Designing a nanobody against an mRNA interferase

The target is an mRNA interferase from the Patescibacteria group. Its site is a patch of aromatic and aliphatic side chains, carried largely on loops and bordered by arginines, small polar residues and exposed backbone.

Target sequence: MKPGDIWIVHIPELGTHEQSGVRPAVIVASVTKTIVTIIPCTSNKAALRFPFTLSITPTEKNGLTSTSIALIFHIRAIDTSLLKKKAGELSKKDFASIKKEARKLIG

The binder is a nanobody of 126 residues, starting from this sequence: QVQLQESGGGLVQAGGSLRLSCAASERISSIDVMGWFRQGPGKEREFAAAILLRFRVTYYADSVKGRFTISRDNDKNTVYLQMNSLKPDDTAVYYCAAVVLGYYSYGSSLGLIIYWGQGTQVTVSS

Here is the predicted structure of the unmutated complex.
């Protein structure tokens, strides 16, 4: 597991609805051996109307099956036990675009 | 489920100011982004301003930067849009929006949920 990988992750939901499930996420950085920073993805293209979102086109190498929207505003740290399966790897171009946008959150 | 209630719209002369409010219902801790969009006569709904609630980062469309300020009430599920130096081109219906990263069991899409308010009219006369 390394920066720029796409992993299928289990992200626990908070709120009034009990839900479980998995979604693609971009691995941004390892924080510790057991904690990783990720950016979750959605198939809902309406997300592109908001800032801090980027479209990722599926490729053979990235393992996505449809156009996915990186939700950069939802960047978060998770326990590595929530990483279920590697789907693939982003291109250098796509990962660089995501990092550039994410830097604005620190800014 | 998030419900959004906008208020504060009205008629104002050019150069004037208005403050819009958007109150969100329960589940504010699950909301990633709140923001304002606007739709002028004969135009598509366009982004105006957003606040990222976890990071306390604000972001503005170029057309409103420096004139509009988005903020939140720390004690309430409410965001505000302070609109100064209003121009006739700011005439629009202003919509509050909230973005929740939702994931529903069995049959739910792996998705983002966007909640919209009903809109509040802002009219700027010359």
């Amino acid at each position: 597991m390394k920066p720029g990988d796409i992993w299928i992750v289990h992200i626990p939901e908070l709120g009034t609805h009990e839900q479980s499930g998995v979604r693609p996420a971009v691995i941004v950085a390892s924080v510790t051996k057991t904690i990783v920073t990720i950016i979750p993805c959605t198939s809902n293209k309406a997300a592109l109307r908001f800032p801090f979102t980027l479209s990722i086109t599926p490729t053979e190498k990235n393992g996505l099956t449809s156009t996915s929207i990186a939700l950069i505003f939802h960047i978060r740290a998770i326990d590595t036990s929530l990483l279920k399966k590697k789907a693939g790897e982003l291109s250098k171009k796509d990962f660089a675009s995501i990092k550039k946008e994410a830097r604005k959150l620190i800014g | 489920q998030v419900q959004l209630q906008e208020s504060g719209g009205g008629l104002v002369q050019a150069g004037g100011s208005l403050r819009l409010s958007c109150a969100a219902s329960e589940r504010i801790s699950s909301i990633d982004v709140m923001g304002w969009f606007r739709q002028g006569p004969g135009k598509e709904r366009e982004f105006a301003a957003a606040i990222l609630l976890r990071f306390r980062v604000t972001y503005y469309a170029d057309s409103v930067k420096g004139r509009f300020t988005i903020s939140r009430d720390n004690d309430k599920n409410t965001v505000y849009l302070q609109m100064n130096s209003l121009k006739p081109d700011d005439t629009a219906v202003y919509y509050c929006a909230a973005v929740v990263l939702g994931y529903y069991s069995y049959g739910s899409s792996l998705g983002l949920i966007i909640y919209w308010g009903q809109g509040t009219q802002v009219t700027v006369s010359s």

Residues are numbered sequentially along each chain, without an antibody numbering scheme. Every structure and effect described here is computed, and none has experimental confirmation. Each design is made from, and compared with, the best one so far, called the template.

The first design combines Tyr59Pro in CDR2 with Leu112Phe in CDR3, and is predicted to bind more avidly than the starting nanobody. Pro59 lies against target Pro51 and Phe52, as the tyrosine did. Phe112 keeps the leucine's contacts with target Thr42, Ala47, Leu71 and Phe73, adds Phe50, and trades a backbone hydrogen bond to Asn44 for packing. The ring may fill this largely nonpolar hollow better, although the design does not separate the changes. Both enter the template.

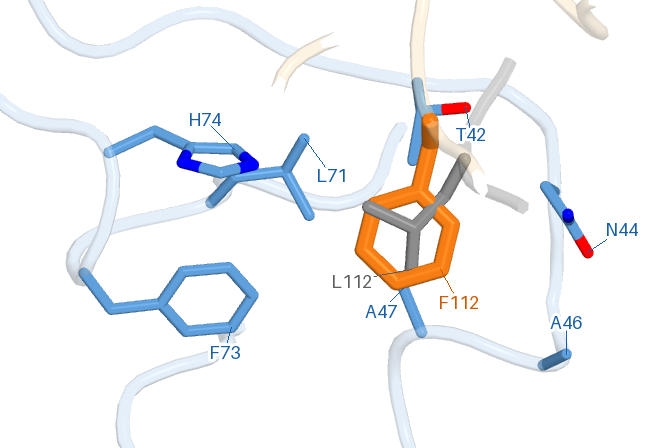
Leu112Phe, with the old side chain in gray, the new in orange, and target residues including Thr42, Leu71 and Phe73 in blue. These views use one predicted model apiece and draw its polar contacts as dashes; the text follows the consensus of the predictions, so the two can differ.

The next changes are Ala50Thr in CDR2 and Tyr104Met in CDR3, and their predicted effect is a looser hold. Thr50 rests on target Pro51, which alanine only grazed, while Met104 gives up the tyrosine's packing against target Glu13 and just reaches Arg76. The exchange may cost more than it gains, and neither change is kept.

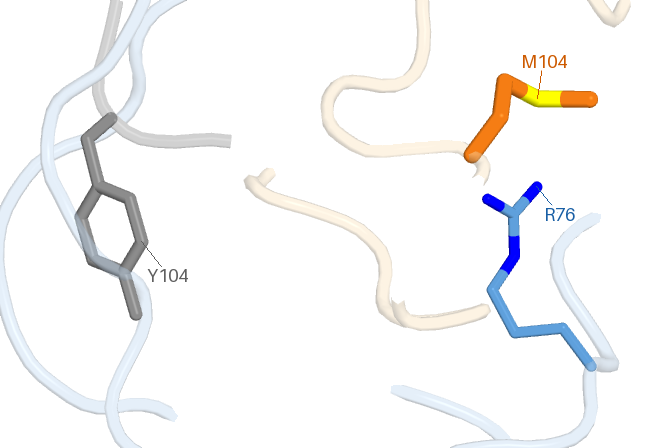
Tyr104Met near target Arg76, with the old binder overlaid on the new pose.

Predicted affinity after Leu52Ile in CDR2 stands above that of the template. Isoleucine retains the leucine's contacts with target Phe52 and Phe73 and also reaches Leu105. Elsewhere, binder Arg45 gains a backbone hydrogen bond to target Arg49. Since leucine and isoleucine are isomers, the benefit probably comes from shape, with branching nearer the backbone suiting this hydrophobic surface. Ile52 is carried forward.

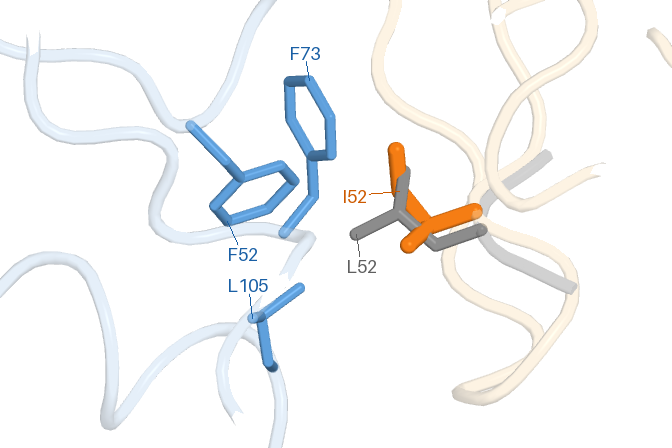
Leu52Ile beside target Phe52, Phe73 and Leu105.

Carrying Ala50Ser and Phe112Gly, the binder is expected to attach much less firmly. Serine, like alanine, merely brushes target Pro51. Glycine leaves the phenylalanine's hollow empty, retaining only a faint contact with target Asn44, and the binder shifts position. Lost hydrophobic burial is the likely cause. The template is unchanged.

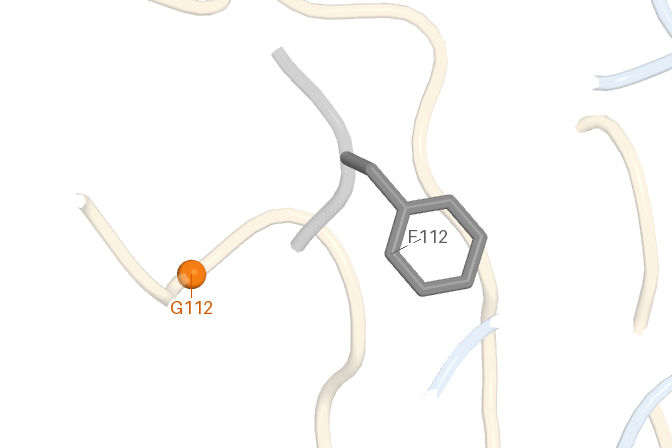
Phe112Gly, with the old binder overlaid on the new pose.

Asp32Tyr in CDR1, applied with Pro59Leu, yields a looser binder in the prediction. Asp32 forms a hydrogen bond to target His74 and a salt bridge to Arg76; tyrosine replaces these with packing against Phe73 and His74. Leu59 meets the same residues as proline, and the pose moves. The lost polar bonds may matter, but either change could be responsible, and both are dropped.

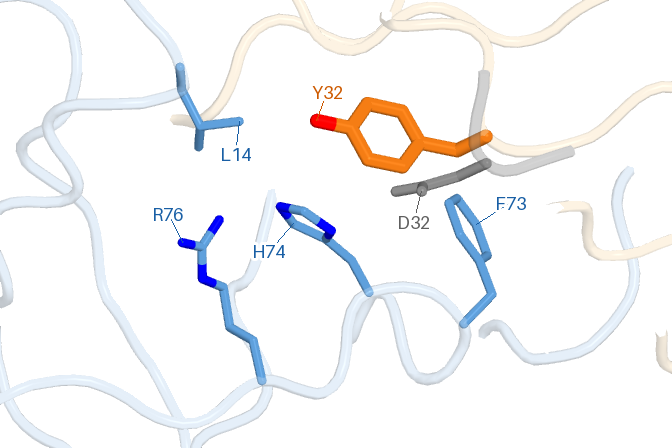
Asp32Tyr among target Leu14, Phe73, His74 and Arg76.

The variant with Leu101Glu and Ile114Trp, both in CDR3, is predicted to bind far less avidly than the template. Glu101 stays against target His74 but loses the leucine's contact with Arg76, forming no salt bridge despite its charge. Trp114 keeps target Phe50 and exchanges Ala46 for Ala47, while binder Phe112 loses its own contact with Phe50. The bulky indole may crowd this cluster. Neither change is retained.

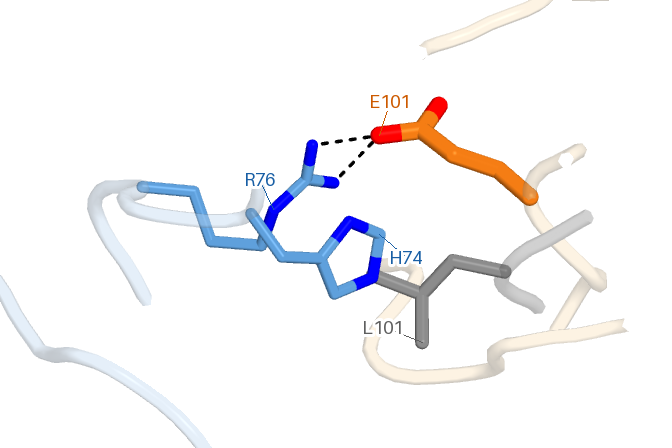
Leu101Glu beside target His74 and Arg76.

When the change is Tyr103Asp alone, in CDR3, the computed hold is neither tighter nor looser. The template's tyrosine has no stable contact with the target, and aspartate only skims target Glu13, so little appears to be lost or gained. The template keeps Tyr103.

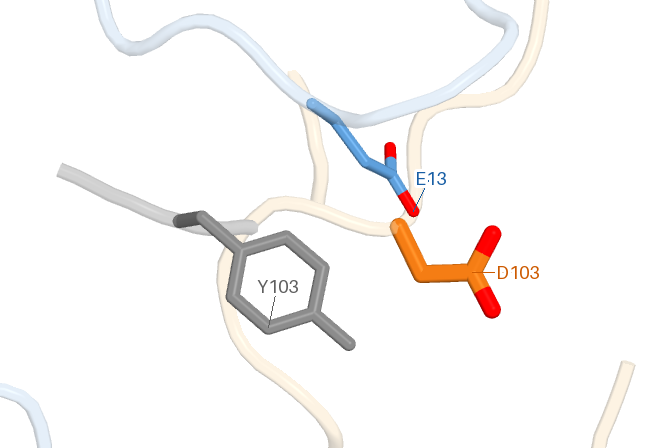
Tyr103Asp near target Glu13, with the old binder overlaid on the new pose.

Modelled affinity after Tyr106Phe and Phe112Gln stands below that of the template. Neither ring at CDR3 position 106 engages the target consistently. Gln112 maintains none of the phenylalanine's packing, which suggests that a flexible polar amide is a poor partner for target Ala47, Leu71 and Phe73. Both changes are set aside.

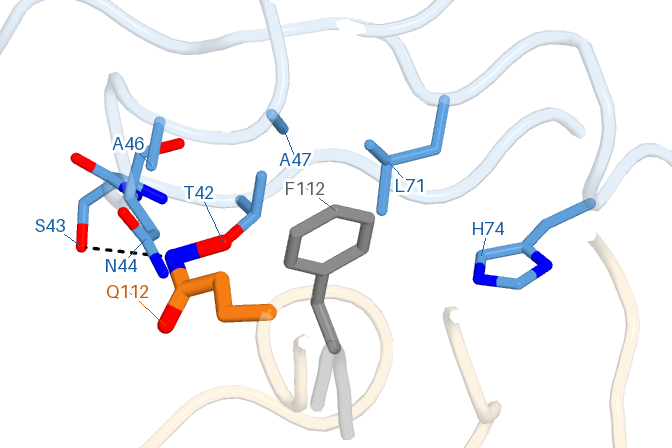
Phe112Gln with target residues including Thr42, Asn44, Ala47 and Leu71.

With Tyr103Asp and Gly111Asp together in CDR3, the binder is expected to attach more firmly. Gly111 scarcely reached target Arg23, whereas Asp111 makes a backbone hydrogen bond to it and a hydrogen bond to Thr42. Asp103 gains a backbone hydrogen bond to target Ser20, and binder Tyr106 settles onto target Arg23, Pro24 and Cys41. This anchoring of the loop apparently outweighs the loss of binder Asp32's salt bridge. Because Tyr103Asp alone was neutral, the gain points to Asp111, by itself or in cooperation with Asp103. Both join the template.

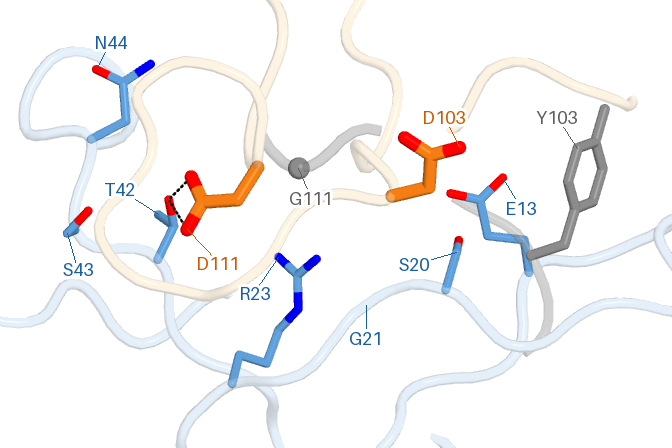
Tyr103Asp and Gly111Asp near target Ser20, Arg23 and Thr42, with the old binder overlaid on the new pose.

Arg54Pro in CDR2, applied with Tyr106Trp, is predicted to yield a much looser binder. Arg54 hydrogen-bonds to the backbone of target Ile75, despite lying near the positive charge of Arg76; proline makes no lasting contact. Trp106 preserves the tyrosine's packing and its backbone pairing with target Val22, but loses the hydrogen bond to Ser68. Either missing bond, or proline's constraint on the loop, could contribute. The template stands.

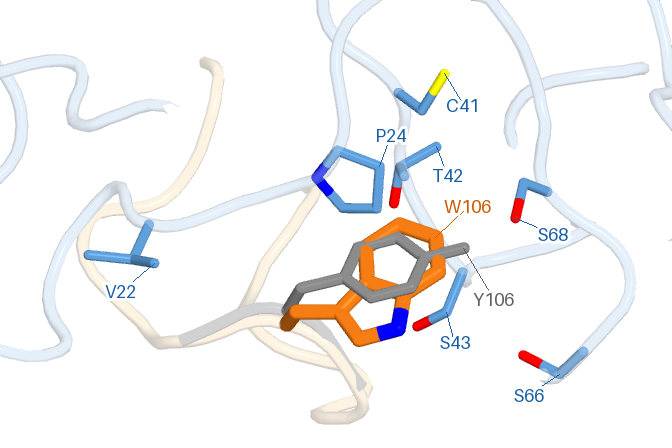
Tyr106Trp with target residues including Val22, Pro24, Ser43 and Ser68.

The variant carrying Phe55Tyr in CDR2 and Phe112Asn is expected to bind far less avidly. Tyr55 remains against target Ile75 and Leu105 and gains a hydrogen bond to the Ile75 backbone, while binder Arg54 loses its own. Asn112 abandons the hollow and only grazes target Asn44. As with glycine and glutamine, removal of the ring is the likelier explanation. Neither change is adopted.

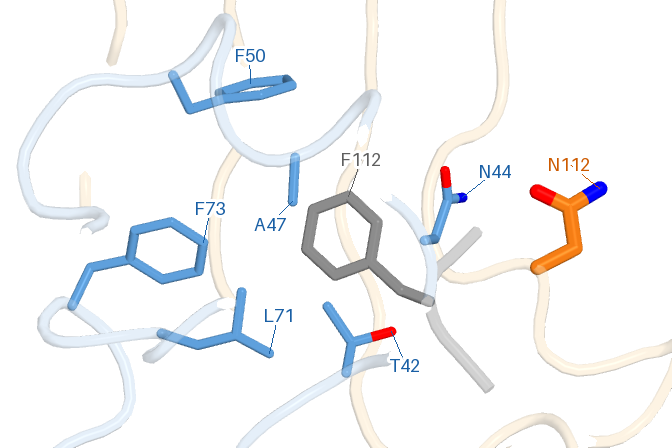
Phe112Asn with target residues including Asn44, Phe50, Leu71 and Phe73.

For Asp32Trp with Tyr104Asn, the computed effect is a much looser hold. Tryptophan still lies against target His74 but lacks the aspartate's hydrogen bond. Binder position 104 has only glancing contacts near target Gly21 and Arg23, before and after. A large ring may suit position 32 poorly, though the contacts hardly account for so large a decline. Both changes are discarded.

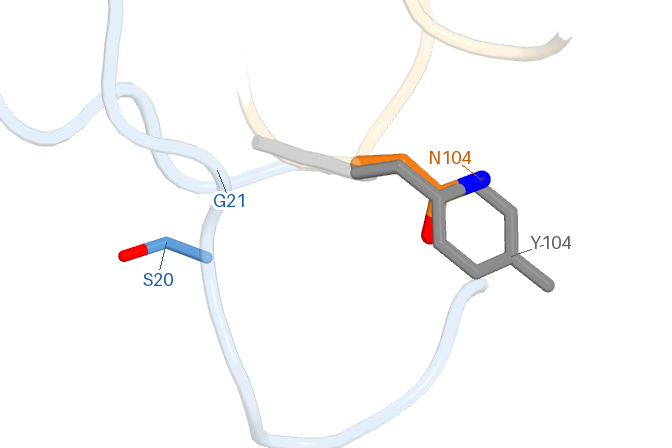
Tyr104Asn near target Ser20 and Gly21.

Predicted affinity after Ser105Gly and Ser108Glu, both in CDR3, falls below that of the template. The serines lightly touched target Val22 and Ser43, respectively. Gly105 gains a backbone hydrogen bond to target Arg23, and Glu108 finds no stable partner. The binder also shifts, and its Tyr106 loses packing against target Arg23, Pro24 and Cys41. One or both serines may therefore help to position the loop, and the template keeps them.

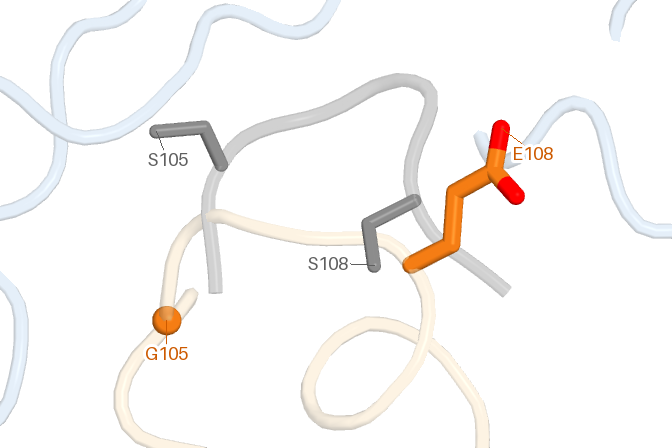
Ser105Gly and Ser108Glu, with the old binder overlaid on the new pose.

Carrying Gly102Thr and Ile114Val in CDR3, the binder is predicted to attach more firmly. Thr102 keeps the glycine's backbone hydrogen bond to target Arg23 and adds side-chain bonding to the same residue. The smaller Val114 releases target Ala46 but retains Phe50. Binder Leu101 now reaches target Leu14 and Pro40, and binder Asp32 regains its salt bridge. The loop seems better seated, although neither change can be credited alone. Both pass into the template.

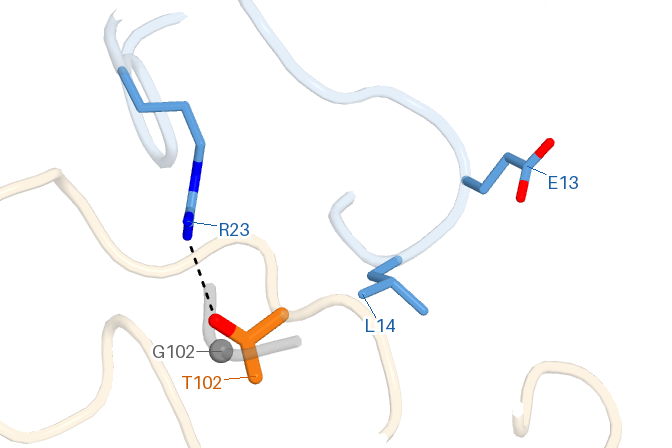
Gly102Thr beside target Glu13, Leu14 and Arg23.

Val33Ile, applied to CDR1, yields a looser binder in the model. Valine contacts target Phe73, and isoleucine reaches Phe50 as well. However, binder Asp32 loses its salt bridge, and binder Arg54 its hydrogen bond to the backbone of target Phe73. The extra methyl group may disturb the surrounding fit even as it adds contact. Val33 stays.

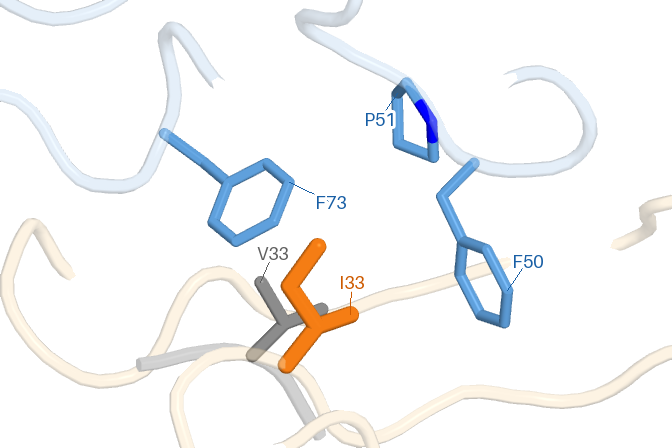
Val33Ile beside target Phe50, Pro51 and Phe73.

The variant with Asp32Ser and Pro59Leu is predicted to bind much less avidly than the template. Serine preserves the hydrogen bond to target His74 and touches Phe73, but has no charge to pair with Arg76. Leucine again covers target Pro51 and Phe52. The lost carboxylate, the lost proline or both may be responsible, and neither change is kept.

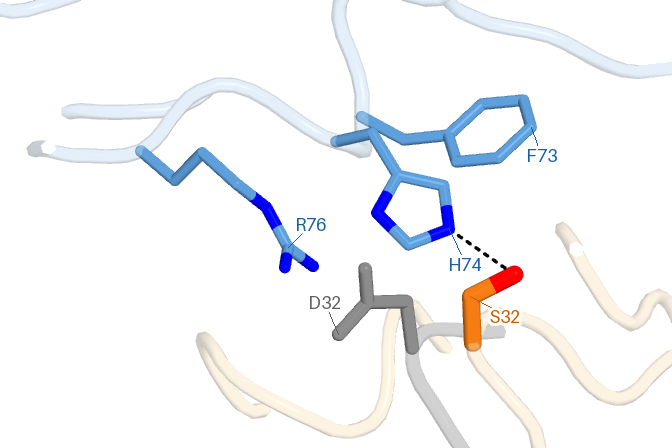
Asp32Ser beside target Phe73, His74 and Arg76.

With Pro59Tyr and the CDR3 change Ser109Gly, the modelled hold is looser. Tyr59 retains target Pro51 but loses Phe52, while Gly109 brushes target Asn44, where serine had no regular contact. The salt bridge from binder Asp32 and the bond from binder Arg54 to target Phe73 also disappear, suggesting a wider disturbance. The template is unchanged.

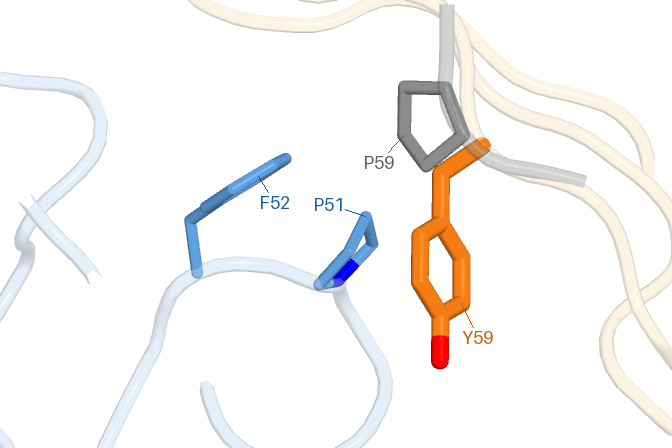
Pro59Tyr beside target Pro51 and Phe52.

Computed affinity after Pro59Tyr alone stands below that of the template. Both residues pack against target Pro51 and Phe52, so the local contacts do not explain the difference, but binder Asp32 and Arg54 lose the same bonds as in the preceding design. Proline's compact, rigid ring may seat the binder better, a reading also consistent with the leucine designs. Pro59 is retained.

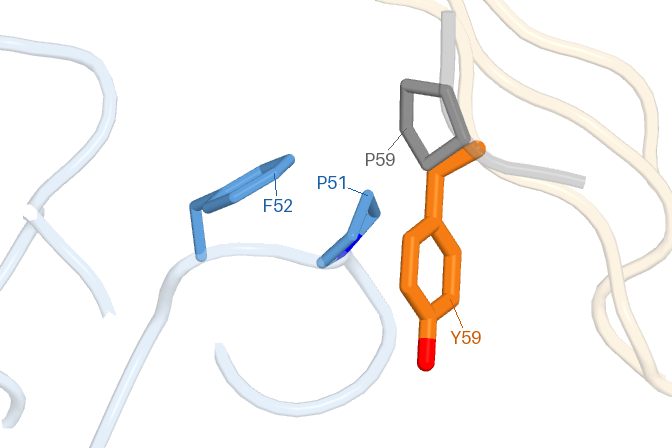
Pro59Tyr as a single change, with target Pro51 and Phe52.

The best design overall carries Leu52Ile, Tyr59Pro, Gly102Thr, Tyr103Asp, Gly111Asp, Leu112Phe and Ile114Val. It is predicted to bind far more tightly than the starting nanobody, and its interface is modelled with confidence.

Final sequence: QVQLQESGGGLVQAGGSLRLSCAASERISSIDVMGWFRQGPGKEREFAAAIILRFRVTPYADSVKGRFTISRDNDKNTVYLQMNSLKPDDTAVYYCAAVVLTDYSYGSSLDFIVYWGQGTQVTVSS

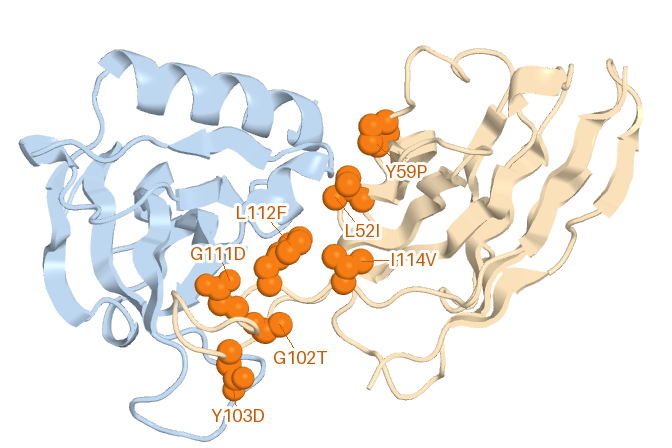
The final complex, with the target in pale blue, the binder in pale orange, and side chains that differ from the start as orange spheres.

Against this target, the predictions favor closely fitted nonpolar side chains over the hydrophobic patch. Binder Phe112 fills the hollow by target Ala47, Phe50 and Leu71, while binder Val33, Ile52, Phe55 and Pro59 together cover target Pro51, Phe52, Phe73, Ile75 and Leu105. Single changes support valine at 33, isoleucine at 52 and proline at 59. The case for a ring at 112 is consistent but rests on paired changes.

Around the patch, the predictions favor polar partners: binder Asp32 for target His74 and Arg76, binder Arg54 for exposed target backbone, and binder Thr102, Tyr106 and Asp111 for the edge formed by target Arg23, Thr42, Ser43 and Ser68. They argue against small or polar residues at binder position 112 and neutral replacements for Asp32. More tentatively, they disfavor proline at 54, glutamate at 101, tryptophan at 114, and CDR3 changes that unseat Tyr106.